Target, an AcrR family transcriptional regulator from Sphingomonadales: MNGEKCTATGRRESRRQDRRETIVIAASRHFLDHGYSGTTMSAIAATLGGSKGTLWSYFPSKEELFTAVIDHASTAFRAQLSEILDLSGDLPTALRCFSLKLLEKVTSPDAIALNRLVTAEAGRFPEAGRIFFDRAPWQTVVLLAEFLSGVMERGQLRRDNPVEAAQTFMHLCVSRLQQQCLLGLIPEVTAGQREREVERAVPLFLRAYAPDGAGGRLSG

Starting binder, a 67-residue minibinder: QSEEDREDRELYARLKKIMRAAQRRYRRAYKKKKKNGSNDPEFEKAKENYYEARQAYMKLWLKLQRR

Folding the sequences together gives this model.
């Protein structure tokens, strides 16, 4: 048992981190319930039972608080995706597991509710759209793109732009069902629907990015 | 700028090598963990080492993709 008993700074940092997380969790509920424009720092402070001064000391703006909310919602999810990509034994298995987890996340009720609210408000509040994109889907693109870059280096996929390949794969996997959820055409996505979508998308992607040697069997 | 590109590529090569070595140890430790049970200090250490190496590597990898 070290560090915590040895420093007052360590104890202050731990208490500050716990308080910060409490604020982020409360703010997350507000953003999910009311959207970006309908959430105020005053309303969040009232929920916490504290002063606005305390909230402002942690987060000097709604933009910074919203960023922290998106990060908090996404960190565990991205860690799960990272583990899938790091620890899967072969490429089709990695892509299938990645896609099922991604599709489950992006079609979840909270993810759809937030996506609808941000999409509706981005024209008037472009910072909400930028923050949401930069902190959630773009980070997932980067994670998959680096994985695909390694796959291409090993010759399992043809060499191409790995960021574009990652974006292509993610759109193949999620766009159809996500659009239906966003438009209210279906209330939820079942495990069977996700499995069928992934079973369609993974082979399409693998054919589209097949190694150049697959078409040129005469290379020697 | 040309010199910055060369320095970045040299650093990238070093970080990639370190990251791949750590990744192999992490994967090996994961296999052992699956056989021996969930509380494996070797796995947790290998995971920490890999995440540290990957963080530095990923930052530079992304920078090089934007060129």
């Amino acid at each position: 048992m070290n560090g915590e008993k040895c420093t007052a700074t360590g104890r202050r940092e731990s208490r500050r981190q716990d308080r910060r997380e409490t604020i982020v969790i409360a703010a997350s509920r507000h953003f999910l319930d009311h959207g970006y424009s309908g959430t105020t720092m005053s309303a969040i402070a009232a929920t916490l039972g504290g002063s606005k001064g305390t909230l402002w000391s942690y987060f000097p703006s709604k933009e910074e608080l919203f960023t922290a909310v998106i990060d908090h919602a996404s960190t565990a999810f991205r860690a799960q995706l990272s583990e899938i990509l790091d620890l899967s034994g072969d490429l089709p298995t990695a892509l299938r597991c990645f896609s099922l987890k991604l599709l489950e996340k992006v079609t979840s009720p909270d993810a759809i509710a937030l996506n609808r609210l941000v999409t509706a408000e981005a024209g008037r509040f472009p910072e909400a759209g930028r923050i949401f994109f930069d902190r959630a889907p773009w980070q997932t693109v980067v994670l998959l793109a680096e994985f695909l870059s390694g796959v291409m280096e090993r010759g399992q996929l043809r060499r191409d732009n790995p960021v574009e390949a990652a974006q292509t794969f993610m759109h193949l996997c999620v766009s159809r069902l996500q659009q239906q959820c966003l438009l209210g055409l279906i209330p939820e996505v079942t495990a069977g629907q996700r499995e069928r979508e992934v079973e369609r998308a993974v082979p399409l992607f693998l054919r589209a990015y097949a190694p150049d040697g697959a078409g040129g069997r005469l290379s020697g | 700028q040309s010199e910055e590109d060369r320095e970045d590529r040299e650093l990238y090569a070093r970080l990639k090598k370190i990251m791949r070595a750590a990744q192999r140890r992490y994967r090996r430790a994961y296999k052992k963990k699956k056989k021996n049970g969930s509380n494996d200090p070797e796995f947790e250490k290998a995971k920490e080492n890999y995440y540290e190496a990957r963080q530095a590597y990923m930052k530079l990898w992304l920078k090089l993709q934007r060129r």

The site lies on target helices and includes S82, E83, D86 and L87 on one side and W138, V142, A145, E146, S149, E153 and P162 on the other. The binder meets it with two helices. None of these binders has been made or assayed, so every structure and outcome is a prediction. Each round is compared with the reference, the best design so far, which is initially the starting binder. Substitutions always refer to the binder.

Round 1. Binder K16 forms a salt bridge with target E153, R27 hydrogen-bonds to the D86 backbone, Y57 hydrogen-bonds to and packs against E146, and Q65 grazes P162. Is K16E/R27M/Y57F/Q65M neutral for binding?

Result: No, it is predicted to be highly detrimental, and no reliable complex emerges. Putting an acid beside E153 and removing two hydrogen-bonding groups could all contribute.

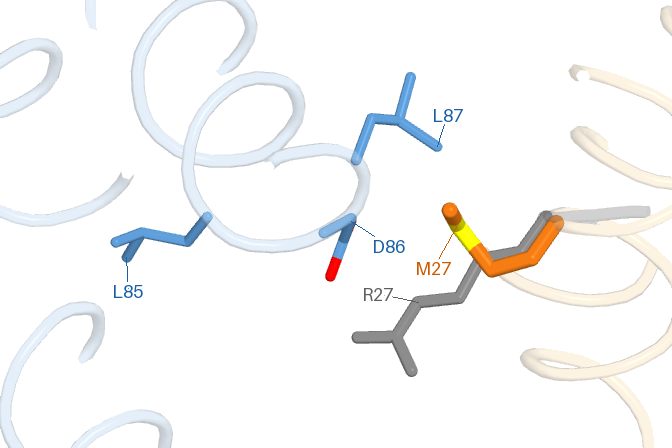
R27M on the reference pose near target L85, D86 and L87, with the old side chain gray, the new one orange and target residues blue. The close-ups each come from a single predicted structure, whose polar contacts are dashed; the text goes by what most predictions agree on, which may be fewer bonds.

Round 2. Binder R20 and Q65 skim target E153 and P162, Y26 rests on D86 and L87, and R27 bonds to the D86 backbone. How does R20H/Y26F/R27I/Q65K alter recognition of the target?

Result: Predicted recognition worsens sharply, leaving the binder's placement uncertain. Isoleucine's side chain cannot make the backbone bond, which is one possible cause.

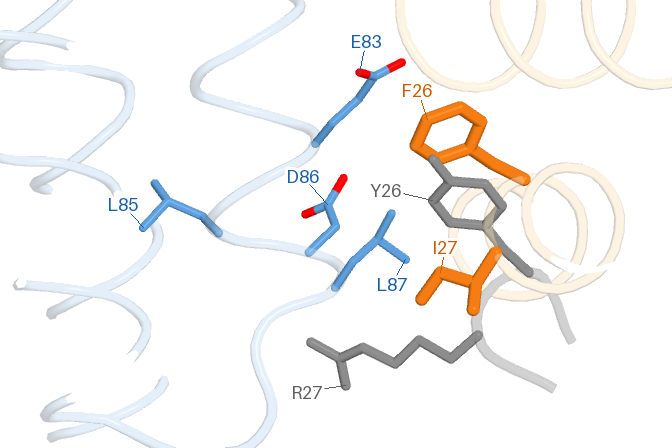
Y26F and R27I near target E83, L85, D86 and L87.

Round 3. Binder R20 lightly touches target E153, and Y30 packs against L87. Can R20T/Y30M be regarded as beneficial for engaging the target?

Result: No, it is modelled as very detrimental, with no dependable pose. Losing both a positive charge near E153 and a ring against L87 may be responsible.

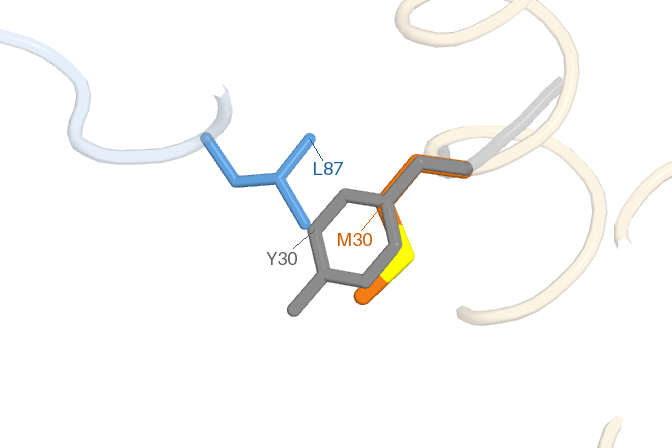
Y30M beside target L87.

Round 4. Binder Y26 lies against target D86 and L87, while M19 brushes E146, Y51 brushes E83 and D86, and R66 brushes W138. Is binding lower or higher after M19K/Y26K/Y51F/R66Y?

Result: Much lower in the prediction, which finds no convincing complex. Lysine may be a poor substitute for a ring against nonpolar L87, though its effect is not isolated.

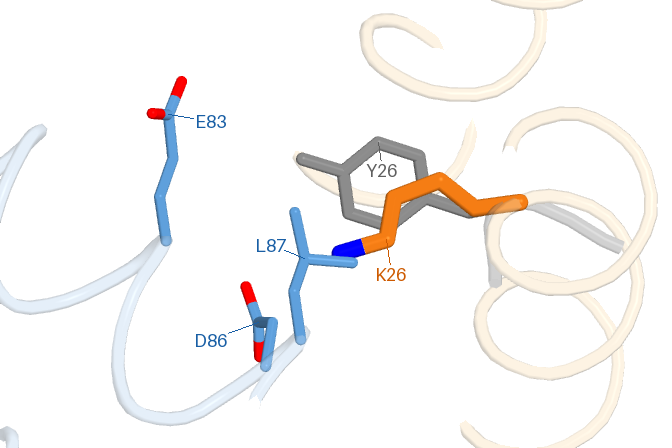
Y26K on the reference pose near target E83, D86 and L87.

Round 5. Binder R27 bonds to the backbone of target D86, and Y51 grazes E83 and D86. Could R27N/Y51Q boost affinity for the target?

Result: No, expected binding falls steeply, and the pose is unresolved. Asparagine may be too short to reach the backbone, and glutamine offers less packing surface than tyrosine.

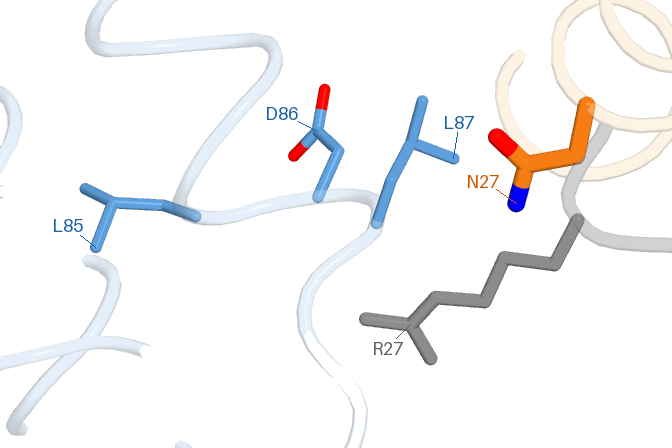
R27N near target L85, D86 and L87.

Round 6. Binder L62 packs against target V142, and Q65 just reaches P162. Is L62F/Q65E neutral for binding?

Result: No, it is predicted to be detrimental. F62 covers W138 as well as V142, but E65 makes no lasting contact and binder Y26 leaves D86. The larger ring may shift the fit, or the added negative charge may suit this acidic site poorly.

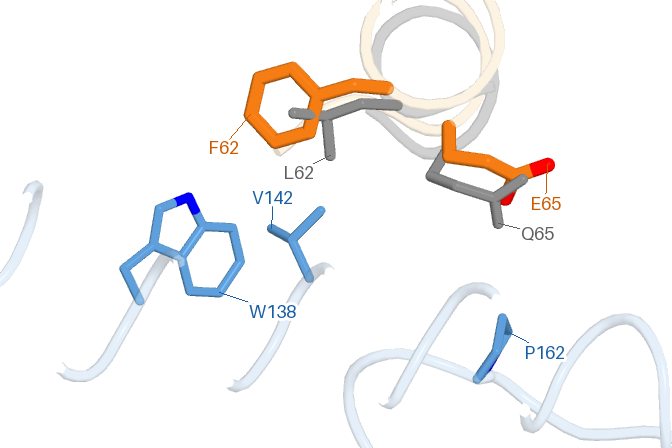
L62F and Q65E near target W138, V142 and P162.

Round 7. Binder Q23 skims target D86, while R54 hydrogen-bonds to S82 and forms a salt bridge with D86. How does Q23R/R54K alter recognition?

Result: Predicted recognition improves, and this design becomes the reference. K54 keeps both interactions, and R23 still only skims D86. Binder Y26 loses its D86 contact, but Y51 now packs on S82 and hydrogen-bonds to S82 and D86. The slimmer lysine may make room for Y51, although neither substitution is tried alone.

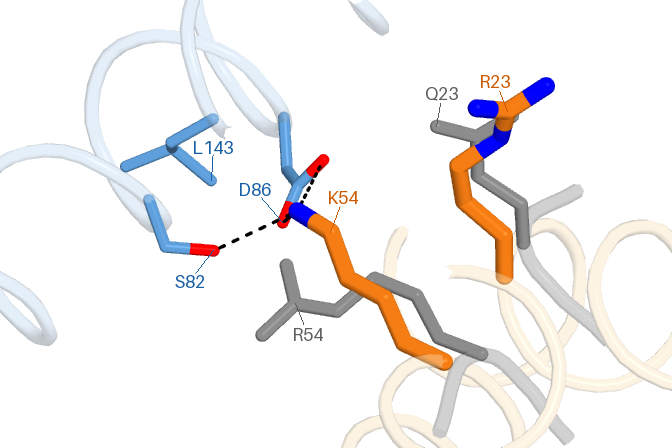
R54K and Q23R near target S82, D86 and L143.

Round 8. Binder Y26 and Y30 both rest on target L87. Can Y26I/Y30M be regarded as beneficial?

Result: No, it is computed to be detrimental. M30 still packs on L87, but I26 hardly reaches it. Binder R23 gains packing and a salt bridge with D86, and R27 settles against L87, yet Y51 loses its S82 contacts and its bond to D86. The new contacts apparently do not repay those losses.

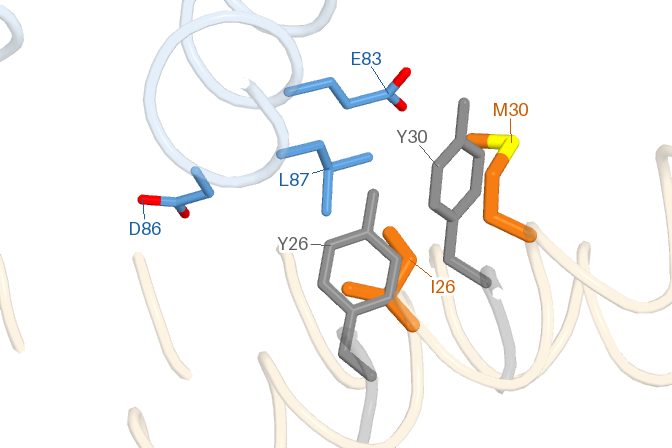
Y26I and Y30M near target E83, D86 and L87.

Round 9. Binder R20 now forms a salt bridge with target E153, R27 bonds to the D86 backbone, Y30 packs on L87, and M58 lies against V142 and E146. Is binding lower or higher after R20Y/R27E/Y30H/M58H?

Result: Far lower by prediction, with no trustworthy pose. Removing the salt bridge, placing an acid near D86 and making two packing residues more polar are all plausible causes.

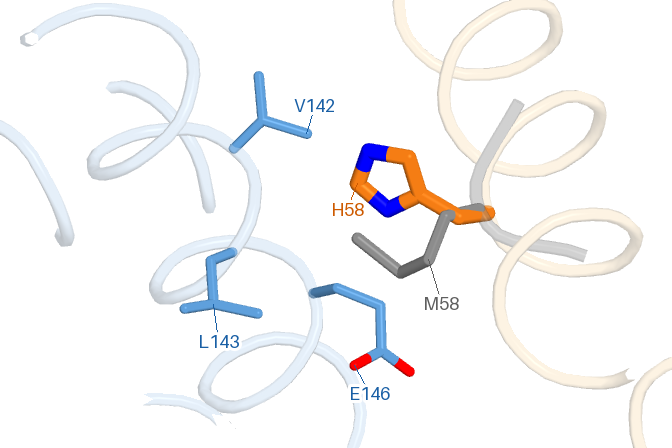
M58H near target V142, L143 and E146.

Round 10. Binder R27 bonds to the backbone of target D86, whereas A53, A56 and R66 have no stable target contact. Could R27Q/A53I/A56D/R66Q boost affinity?

Result: Yes, predicted binding rises, and this design is the new reference. Q27 keeps the backbone bond, so that bond needs no positive charge. I53 and D56 stay clear of the target, Q66 grazes W138, and binder Y51 loses its hydrogen bond to S82. The contacts do not explain the gain.

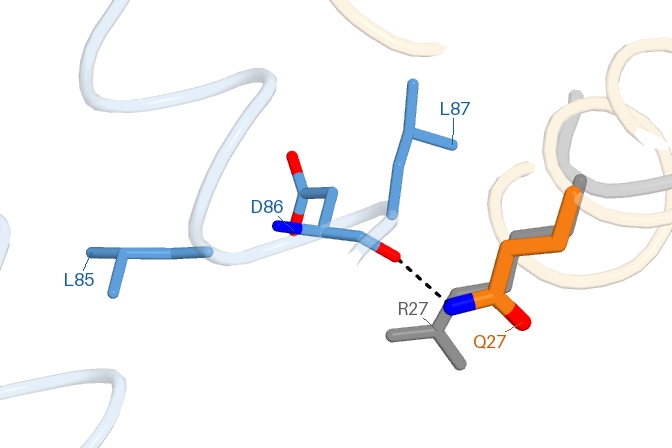
R27Q near target L85, D86 and L87.

Round 11. Binder Y51 packs on target S82 and E83 and hydrogen-bonds to D86, while M58 packs on V142 and E146. Is Y51F/M58L neutral for binding?

Result: No, it is modelled as detrimental. L58 keeps methionine's partners, but F51 moves to A79. The missing hydroxyl, which tied the ring to D86, is the likelier cause.

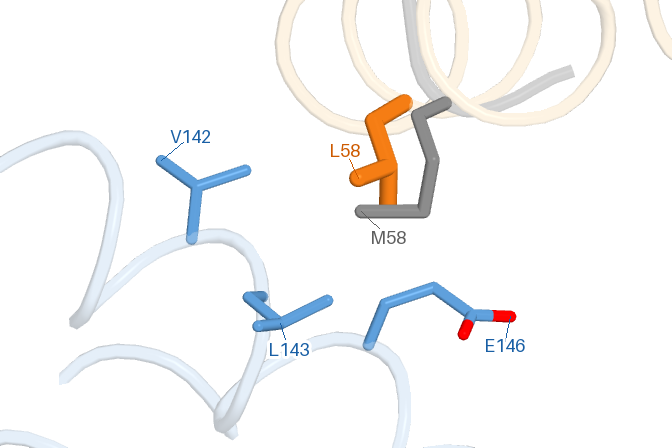
M58L near target V142, L143 and E146.

Round 12. Binder K16 pairs with target E153, R23 brushes D86, M58 lies on V142 and E146, and L62 lies on V142. How does K16N/R23W/M58K/L62I alter recognition?

Result: Predicted recognition worsens greatly. I62 keeps V142, but K58 retains only E146, and both salt bridges to E153 disappear. Binder Y51 also loses its packing on S82, and Y57 its bond to E146. New hydrogen bonds from W23 to the D86 backbone, Y12 to E153 and W61 to S149 seem unable to replace the lost charge pairing and packing.

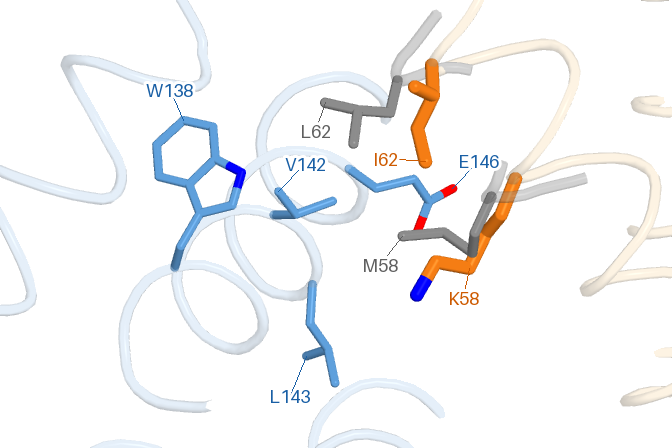
M58K and L62I near target W138, V142, L143 and E146.

Round 13. Binder Y30 packs on target L87 and L62 on V142, K47 pairs with E83, and Y51 contacts S82, E83 and D86. Can Y30F/K47R/Y51F/L62F be regarded as beneficial?

Result: No, it is expected to weaken binding. F30 and R47 preserve their contacts, F62 adds W138, and binder Y26 regains D86. F51, however, keeps only E83, again suggesting that the hydroxyl matters, although L62F also appeared in an earlier setback.

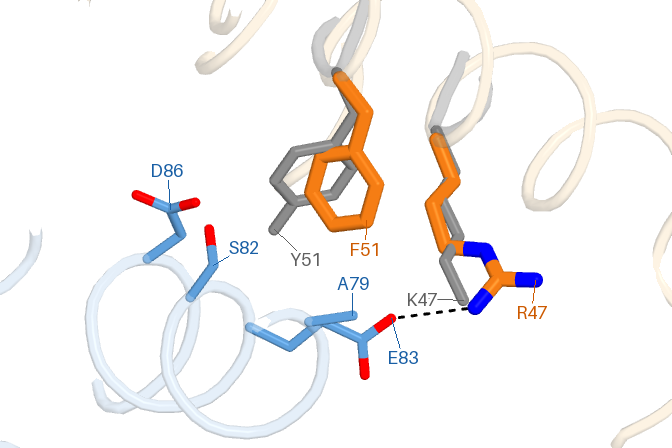
Y51F and K47R near target A79, S82, E83 and D86.

Round 14. Binder Y26 rests on target L87, Q27 and Y51 bond to D86, and W61 spans A145, E146, S149 and P162. Is binding lower or higher after Y26R/Q27Y/Y51L/W61Y?

Result: Much lower in the model. R26 gains a salt bridge with D86, but Y27 only grazes that residue, L51 loses steady contact, and binder K47 parts from E83. Y61 covers V142, A145 and E146, probably being too small to span tryptophan's patch as far as S149 and P162.

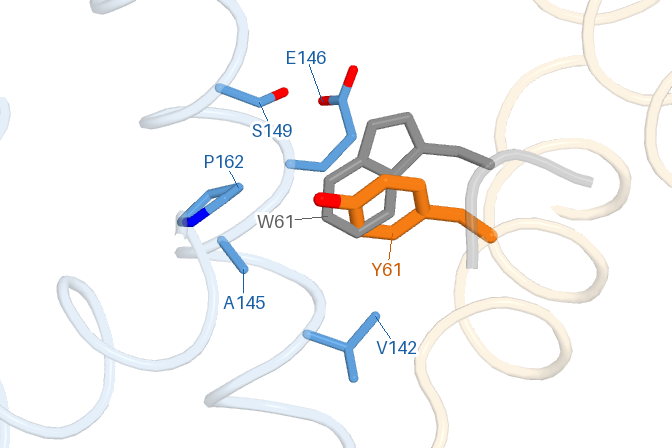
W61Y near target V142, A145, E146, S149 and P162.

Round 15. Binder Y26 and Y30 together cover target L87. Could Y26S/Y30M boost affinity?

Result: No, predicted binding drops sharply. S26 has no lasting contact, and M30 merely brushes E83. Binder R23 engages D86 and Y51 reaches A79, but the R20–E153 and K47–E83 salt bridges and Q27's backbone bond are gone. With tiny serine at 26, the binder seems to lose its hold on L87 and slip.

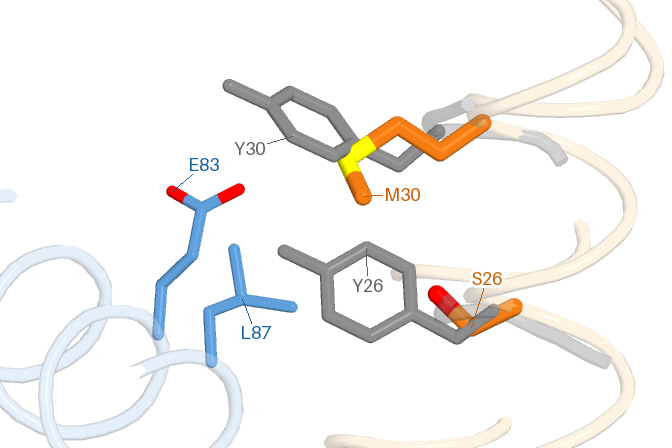
Y26S and Y30M near target E83 and L87, with the old binder laid onto the new pose.

Round 16. Binder Y57 packs against and hydrogen-bonds to target E146, and M58 touches V142 and E146. Is Y57F/M58V neutral for binding?

Result: No, it is computed to be detrimental. Both residues still pack on E146, but F57 lacks the hydroxyl for the bond and the shorter V58 misses V142. Either loss could account for the decline.

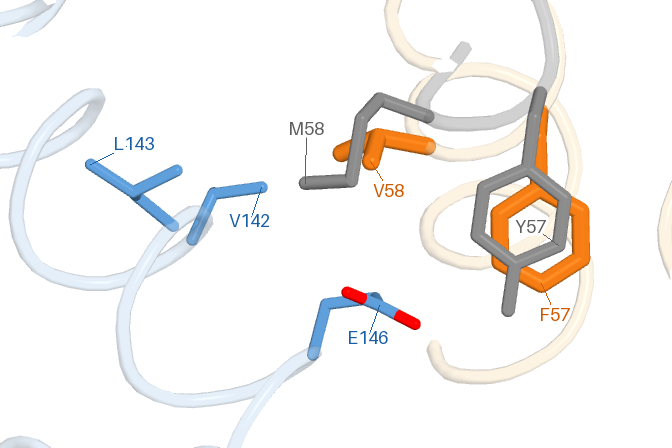
M58V and Y57F near target V142, L143 and E146.

Round 17. Binder K54 bonds to target S82 and pairs with D86, while W61 covers A145, E146, S149 and P162. How does K54L/W61F alter recognition?

Result: Predicted recognition deteriorates severely, and no credible pose remains. Leucine cannot make lysine's polar contacts and phenylalanine is smaller than tryptophan, so both ends of the interface probably suffer.

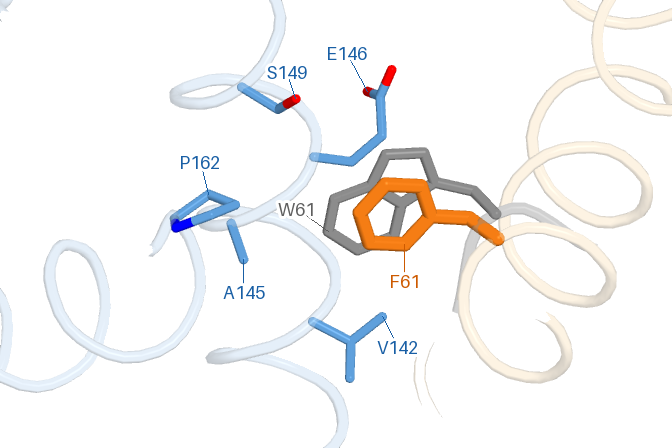
W61F on the reference pose near target V142, A145, E146, S149 and P162.

Round 18. Binder Y26 and Y30 pack on target L87, K54 engages S82 and D86, and Q66 skims W138. Can Y26L/Y30M/K54H/Q66N be regarded as beneficial?

Result: No, it is predicted to be strongly detrimental, and the binder sits differently. L26 grazes A76 and A79, M30 packs on Q80, H54 brushes L143, and N66 has no steady partner. Giving up both rings and the lysine probably removes what held the original placement.

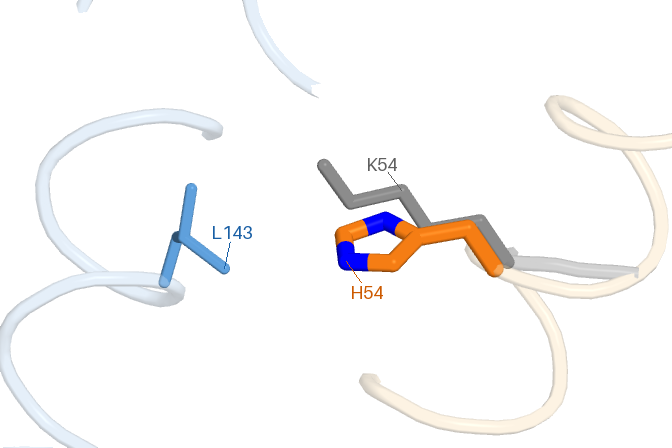
K54H near target L143, with the old binder laid onto the new pose.

The best design comes from round 10 and carries Q23R/R27Q/A53I/R54K/A56D/R66Q. Its modelled interface is confident, and its predicted binding is far better than the starting binder's.

Final binder: QSEEDREDRELYARLKKIMRAARRRYQRAYKKKKKNGSNDPEFEKAKENYYEIKQDYMKLWLKLQQR

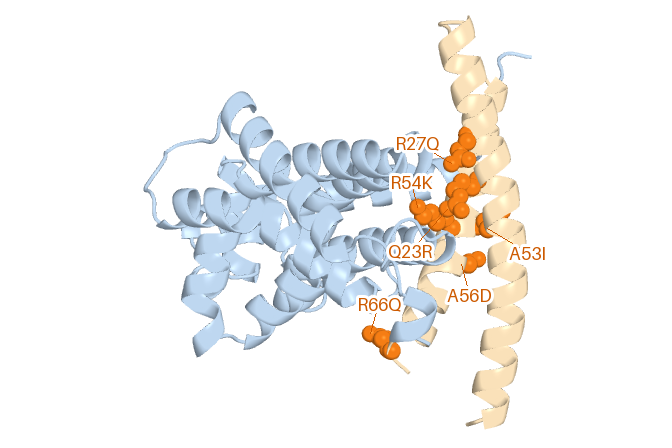
The whole final complex, with the target pale blue, the binder pale orange and side chains that differ from the start as orange spheres.

The predictions favor a binder that meets this target's acids with positive charges and tyrosine hydroxyls. Binder K16 and R20 pair with target E153, K47 with E83, and K54 with D86 while also bonding to S82. Y50 and Y51 hydrogen-bond to D86, and Y57 to E146. Position 27 suits a polar side chain long enough to reach the D86 backbone, such as glutamine or arginine.

For packing, the predictions favor binder Y26 and Y30 over target L87, M58 and L62 against V142, and the broad ring of W61 across A145, E146, S149 and P162. They disfavor acids facing E153 or D86, loss of the hydroxyl at 51 or 57, smaller residues at 26 or 61, and short or polar ones at 58. Because every round combines substitutions, these preferences for individual positions remain inferences.